The target is a bacterial thioredoxin.

Target sequence: MTNEGEKEFPKSFNRLIKESDKPVLVDFFATWCKPCNAVSPTIKKLAKEYKGRILTIKIDIDVKRHVQSRYHVISVPTIMLFWKGEELLRISGAQSYEHYKEQIELHLPKE

Starting nanobody, numbered sequentially along the chain: EVQLVESGGGLVQAGGSLRLSCVASGITLGDNATAWYRQPPGNERDWVATIYPGLRDYADSVKGRFTVSRDNAKNTLYLQMNSLEPEDTATYYCWDYLHLIWGQGTLVTVSS

The two are predicted to dock like this:
Amino acid sequence: MTNEGEKEFPKSFNRLIKESDKPVLVDFFATWCKPCNAVSPTIKKLAKEYKGRILTIKIDIDVKRHVQSRYHVISVPTIMLFWKGEELLRISGAQSYEHYKEQIELHLPKE
Amino acid sequence: EVQLVESGGGLVQAGGSLRLSCVASGITLGDNATAWYRQPPGNERDWVATIYPGLRDYADSVKGRFTVSRDNAKNTLYLQMNSLEPEDTATYYCWDYLHLIWGQGTLVTVSS
């Protein structure tokens, strides 16, 4: 399923990653992925906890294929943290809330 | 219950303006990435505009004519559409990138 707007959104996403005034946490998922569905509540819990400090976005790799390709997402779920255009963290697979939080805290930019 | 409800669509002459609204309930839009998409008759949904905290971005075809904004007190996303063209005819949807939900859409018809 593709459309003309799909190509323009990858540019918008790339701009966000480079220009956001907050670190960006991205949950790459697919609708057919049972582990993705299982971890989704955990990702939403983290998003609420980091409200105001981290911008959290979920990206369906089957819909946003140019984004998936550009950031080399080869499996789902993949959780990535970006800041100032740089990938700070990449976690493959569904993990516990405690694991995600520990890794985010380790890699979150210092003030 | 989580919902997004679009409104403000209608019939307008080319060159005219409309403001669309998307009211969220059951979720809070304020710190999220939220967007407008549109589906022209017989076509797939196209990205129109996204608002992020501190950043707004637009598809090239609407840049300079459309403005996305958000009123966090009202939990509402807006799309101001100026200088409308017949090619802007579509059902317009709002989307939330964290909660992954669509509204029901609001139809905009631009007559020549």

All structures and binding changes here are a computational model's predictions, not measurements.

## Variant 1: L29->I and R56->T

Per the model, swapping L29->I in the binder's CDR1 and R56->T in CDR2 probably leaves affinity about the same. Neither residue at position 29 holds a steady contact. R56 only grazes the target's R15, while the threonine forms a backbone hydrogen bond with it, to no evident benefit. The starting design remains the running best.

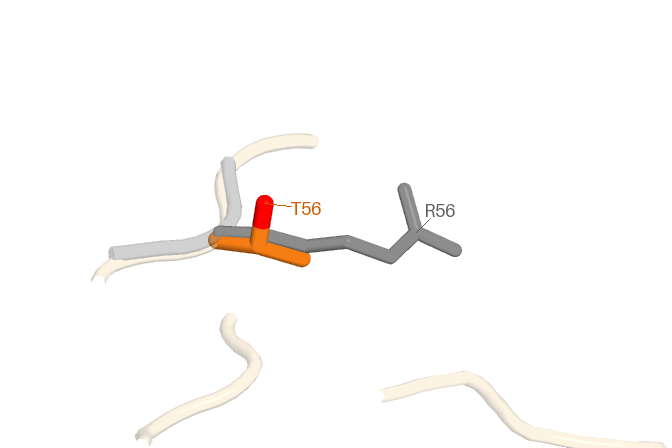
Close-up of R56->T, with no target residue near enough to draw; close-ups show the old side chain in gray, the new in orange and target residues in blue. Throughout, dashed lines are the polar contacts of just the one model drawn; only those that persist from model to model count as bonds in the text.

## Variant 2: T28->I and Y97->T

T28->I with Y97->T probably leaves the binder binding far less tightly, and the model cannot place it reliably. T28 only brushes the target's K51. Y97, in CDR3, rests against the target's F9 and I57 and hydrogen bonds backbone to backbone with K58. Losing that ring is a plausible cause, though the pair does not isolate it. Both swaps are dropped.

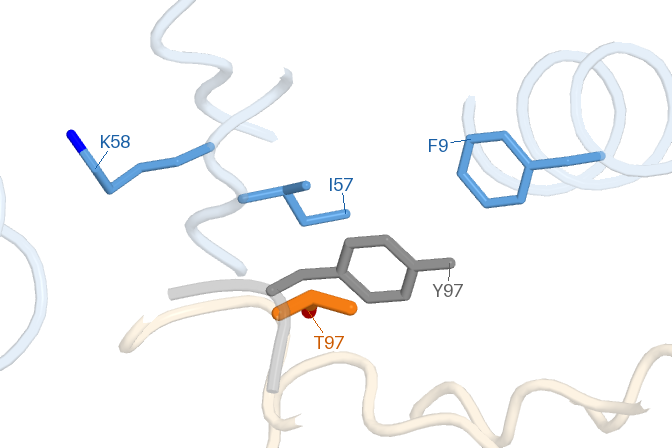
Y97->T, laid onto the earlier design's pose, with target F9, I57 and K58.

## Variant 3: Y52->T

With Y52->T in CDR2, the binder is predicted to roughly match the running best. The tyrosine hydrogen bonds to the target's S12 and leans on L16; the smaller threonine touches the target's L55 instead. The binder's D57 also gains packing against the target's R15, so new contacts may offset lost ones. The tyrosine stays.

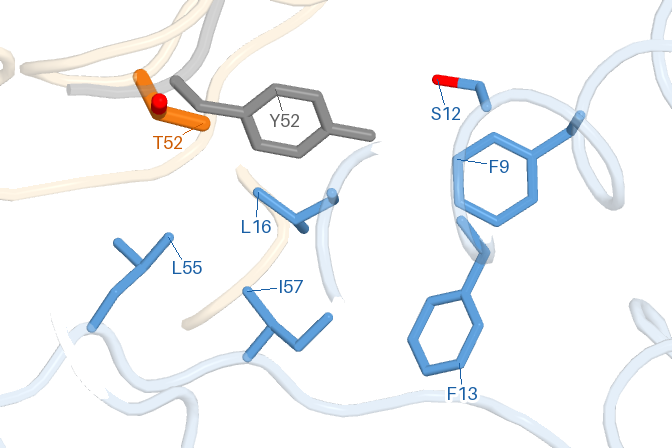
Y52->T with target F9, S12, F13, L16, L55 and I57.

## Variant 4: Y52->W

Per the model, Y52->W probably boosts affinity. Tryptophan keeps the hydrogen bond to the target's S12 and the contact with L16, and also reaches F9, F13 and I57. Its broad ring seems to fill a hydrophobic patch between helix and strand that tyrosine only partly covers. Although the binder's L55 loses touch with the target's L16, this becomes the running best.

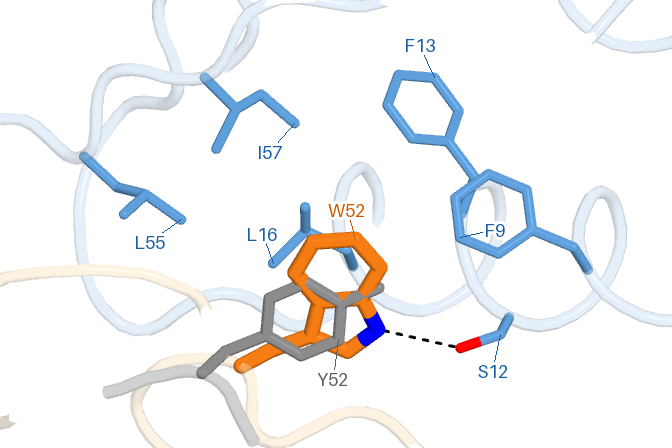
Y52->W with target F9, S12, F13, L16, L55 and I57.

## Variant 5: R56->T

R56->T, now alone and alongside W52, probably leaves the binder binding less tightly. Arginine's faint contact with the target's R15 gives way to no steady contact, and the pose shifts. Some contacts form elsewhere, but the binder's W47 loses the target's G5 and S12, and W52 loses F9. The cost may therefore be indirect. The swap is not kept.

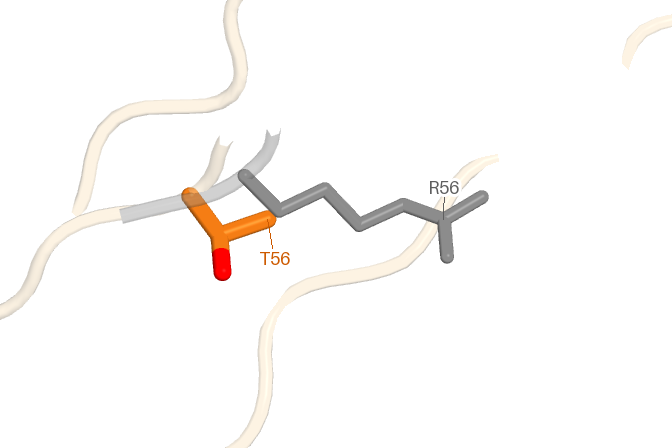
R56->T, with no target residue near enough to draw.

## Variant 6: L55->K and L98->S

With L55->K and L98->S in place, the binder is predicted to fall far below the running best, and its position on the target becomes uncertain. The binder's L55 lies against the target's R15, where a lysine could be repelled. L98, in CDR3, nestles against the target's A47, T56 and K58, a surface serine is probably too small to cover. Either could be responsible, and neither is kept.

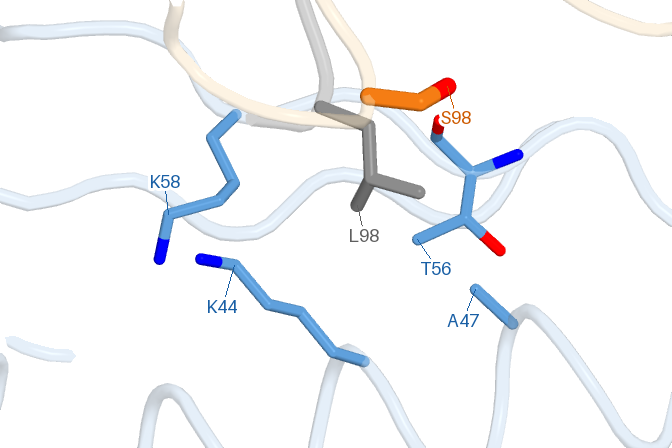
L98->S, laid onto the earlier design's pose, with target K44, A47, T56 and K58.

## Variant 7: T28->Y

Per the model, T28->Y in CDR1 probably lowers affinity. Threonine is just within reach of the target's K51, and tyrosine finds no steady partner. So small a change in contacts does not explain the decline. T28 stays.

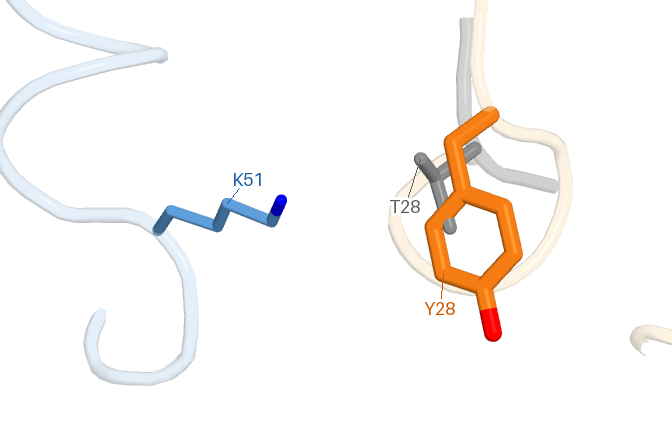
T28->Y with target K51.

## Variant 8: D31->T and L98->V

D31->T together with L98->V probably leaves the binder binding far less tightly, with no dependable placement. In the running best, D31 of CDR1 forms a salt bridge with the target's K51, which neutral threonine cannot do. Valine is hydrophobic but shorter than leucine, and may not span the target's A47, T56 and K58. The two effects cannot be separated, and both swaps are dropped.

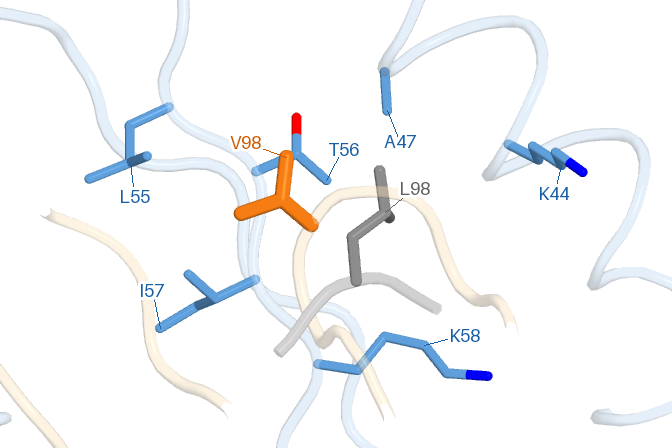
L98->V with target K44, A47, L55, T56, I57 and K58.

## Variant 9: L55->S and D57->Q

With L55->S and D57->Q in CDR2, the binder is predicted to underperform the running best. Serine gives up leucine's contact with the target's R15 and merely skims E19. Glutamine hydrogen bonds to the target's R15 and E19, but lacks aspartate's salt bridge to R15 and hydrogen bond to S12.

The pose shifts too, breaking the links from the binder's D31 and Y37 to the target's K51 and K64. The new contacts apparently do not repay these losses, and the running best stands.

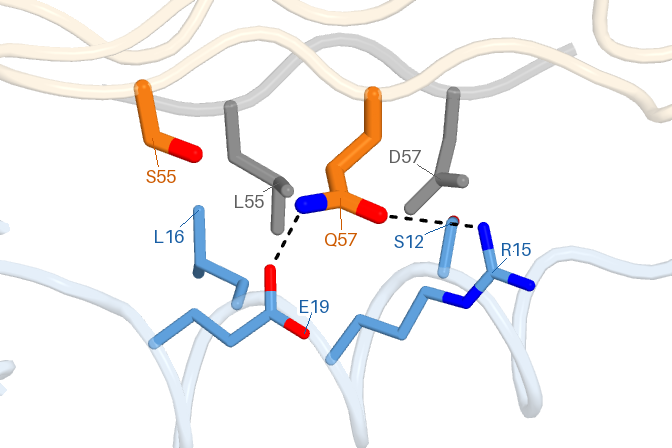
D57->Q and L55->S with target S12, R15, L16 and E19.

## Variant 10: Y97->D

Per the model, Y97->D probably lowers affinity sharply, and no trustworthy complex emerges. The swap replaces the ring lying against the target's F9 and I57 with a small, charged group. Read with variant 2, this suggests that the site needs a large hydrophobic surface, which may also steady the backbone hydrogen bond to the target's K58. Y97 stays.

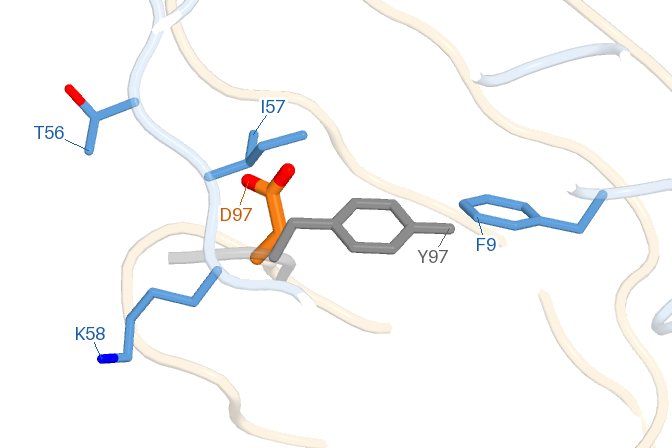
Y97->D, laid onto the earlier design's pose, with target F9, T56, I57 and K58.

## Variant 11: T28->I and D31->E

T28->I plus D31->E probably leaves the binder binding far less tightly. Isoleucine, like threonine, hardly reaches the target's K51. Glutamate still touches K51 but loses the salt bridge, perhaps because its extra length misplaces the charge. The binder's Y37 and W47 also let go of the target's K64 and S12, respectively. Neither swap can be blamed alone, and neither is kept.

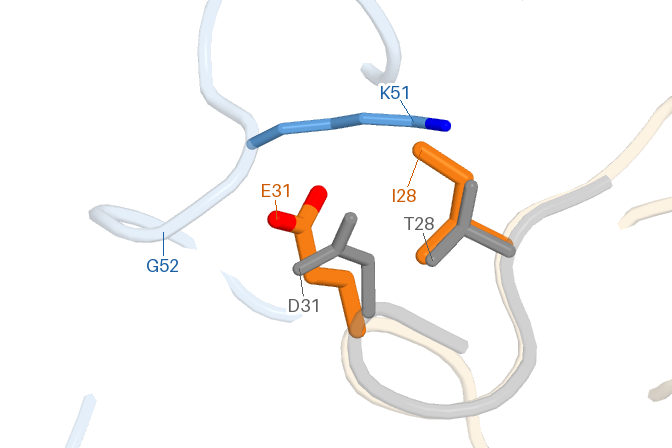
D31->E and T28->I with target K51 and G52.

## Variant 12: W52->F

With W52->F in place, the binder is predicted to trail the running best by a wide margin. Phenylalanine retains the target's L16 but loses F9, F13, I57 and the hydrogen bond to S12. The binder's W47 loses F9 as well. Since threonine matched tyrosine without the S12 bond, tryptophan's advantage probably rests on its reach and not on that bond alone. W52 stays.

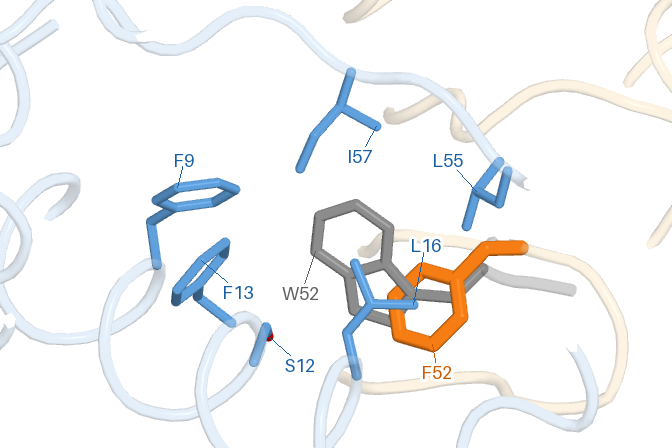
W52->F with target F9, S12, F13, L16, L55 and I57.

## Variant 13: R56->T and H99->E

Per the model, R56->T combined with H99->E probably boosts affinity. In CDR3, histidine simply touches the target's K44, whereas glutamate adds a salt bridge. The new threonine makes a backbone hydrogen bond with the target's R15, and the binder's L55 regains the target's L16.

R56->T alone was unfavorable, which points toward the new charge pair, although H99->E is not tested by itself. Both swaps enter the running best.

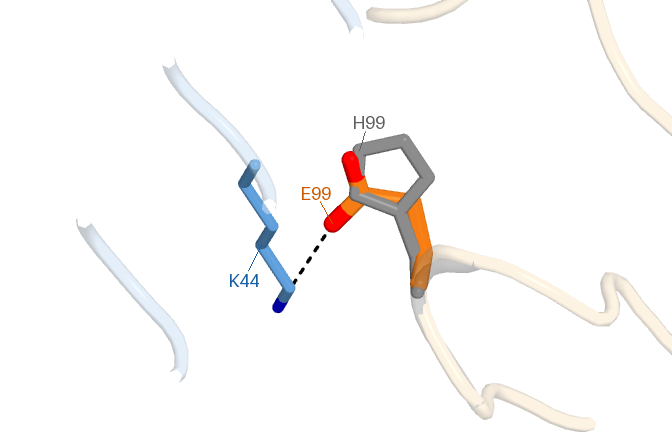
H99->E with target K44.

## Variant 14: L55->Q

L55->Q in CDR2 probably leaves the binder binding less tightly. Leucine touches both R15 and L16 on the target's helix, while glutamine keeps only R15. A polar amide is likely a poorer partner for the nonpolar L16. The leucine stays.

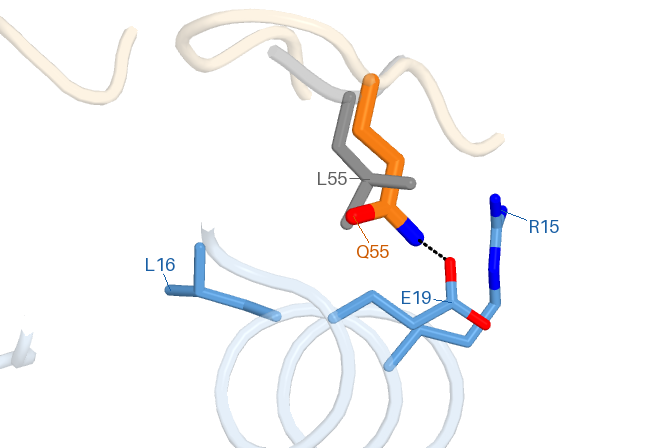
L55->Q with target R15, L16 and E19.

## Variant 15: L55->I and D57->E

With L55->I and D57->E in place, the binder is predicted to do far worse than the running best. Isoleucine keeps the target's L16 but loses R15. Glutamate preserves the salt bridge to R15 but not the hydrogen bond to the target's S12. Farther off, the binder's D46 loses its hold on the target's N3, E4 and G5. Shape seems to matter even when chemistry is conserved, and the pair is dropped.

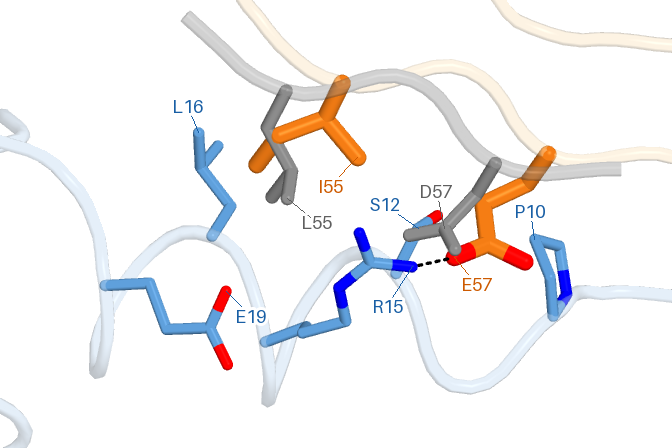
D57->E and L55->I with target P10, S12, R15, L16 and E19.

## Variant 16: L29->F and G54->S

Per the model, L29->F with G54->S probably raises affinity. Position 29 has no steady contact before or after. In CDR2, serine does what the glycine did not, touching the target's loop residue D21 and hydrogen bonding to its backbone.

The binder's W47 gains a backbone hydrogen bond with the target's E6, while the binder's T56 loses its bond to R15. Serine offers the more visible explanation, but an indirect effect of the phenylalanine remains possible. Both swaps are carried forward.

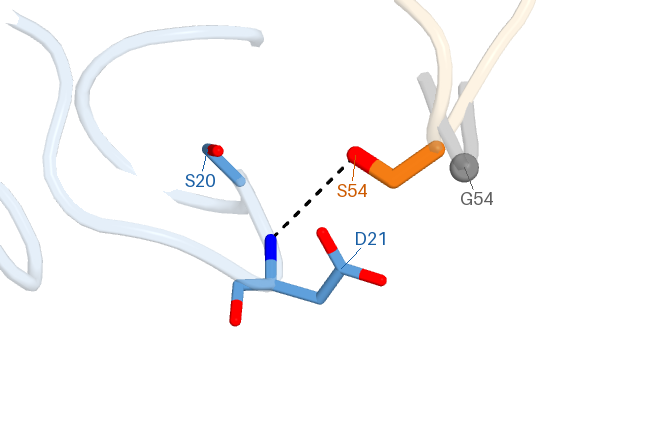
G54->S with target S20 and D21.

## The resulting design

Variant 16 is the overall best, carrying L29->F, Y52->W, G54->S, R56->T and H99->E. It is predicted to bind far better than the starting design, with a confidently modelled interface.

Final sequence: EVQLVESGGGLVQAGGSLRLSCVASGITFGDNATAWYRQPPGNERDWVATIWPSLTDYADSVKGRFTVSRDNAKNTLYLQMNSLEPEDTATYYCWDYLELIWGQGTLVTVSS

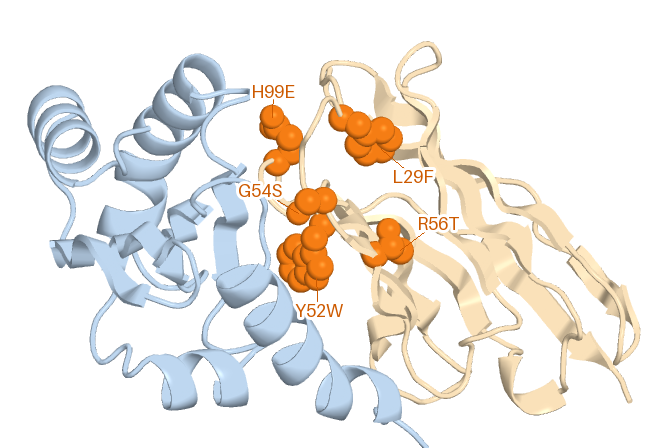
The whole final complex, with the target pale blue, the binder pale orange and side chains that differ from the start as orange spheres.

## What this target wants

The predictions favor large aromatics on the target's hydrophobic patch: binder W52 against F9, F13, L16 and I57, and binder Y97 against F9 and I57. Single swaps support both. Leucine is favored at binder position 55, against the target's R15 and L16, and apparently at 98, against the target's A47, T56 and K58, though 98 changes only in pairs.

Around this core, the model favors acids facing the target's basic residues, with binder D57 at R15 and E99 at K44, and a small hydrogen bonding serine at 54 beside the target's D21. This evidence also comes from paired swaps. The binder's Y37, D46, W47, D60 and L100 contribute contacts but are never varied.

The predictions argue against shrinking the aromatics, making the leucines polar or placing tyrosine at binder position 28. They also favor retaining the binder's D31 and D57, since even pairs that substitute glutamate for either fare much worse.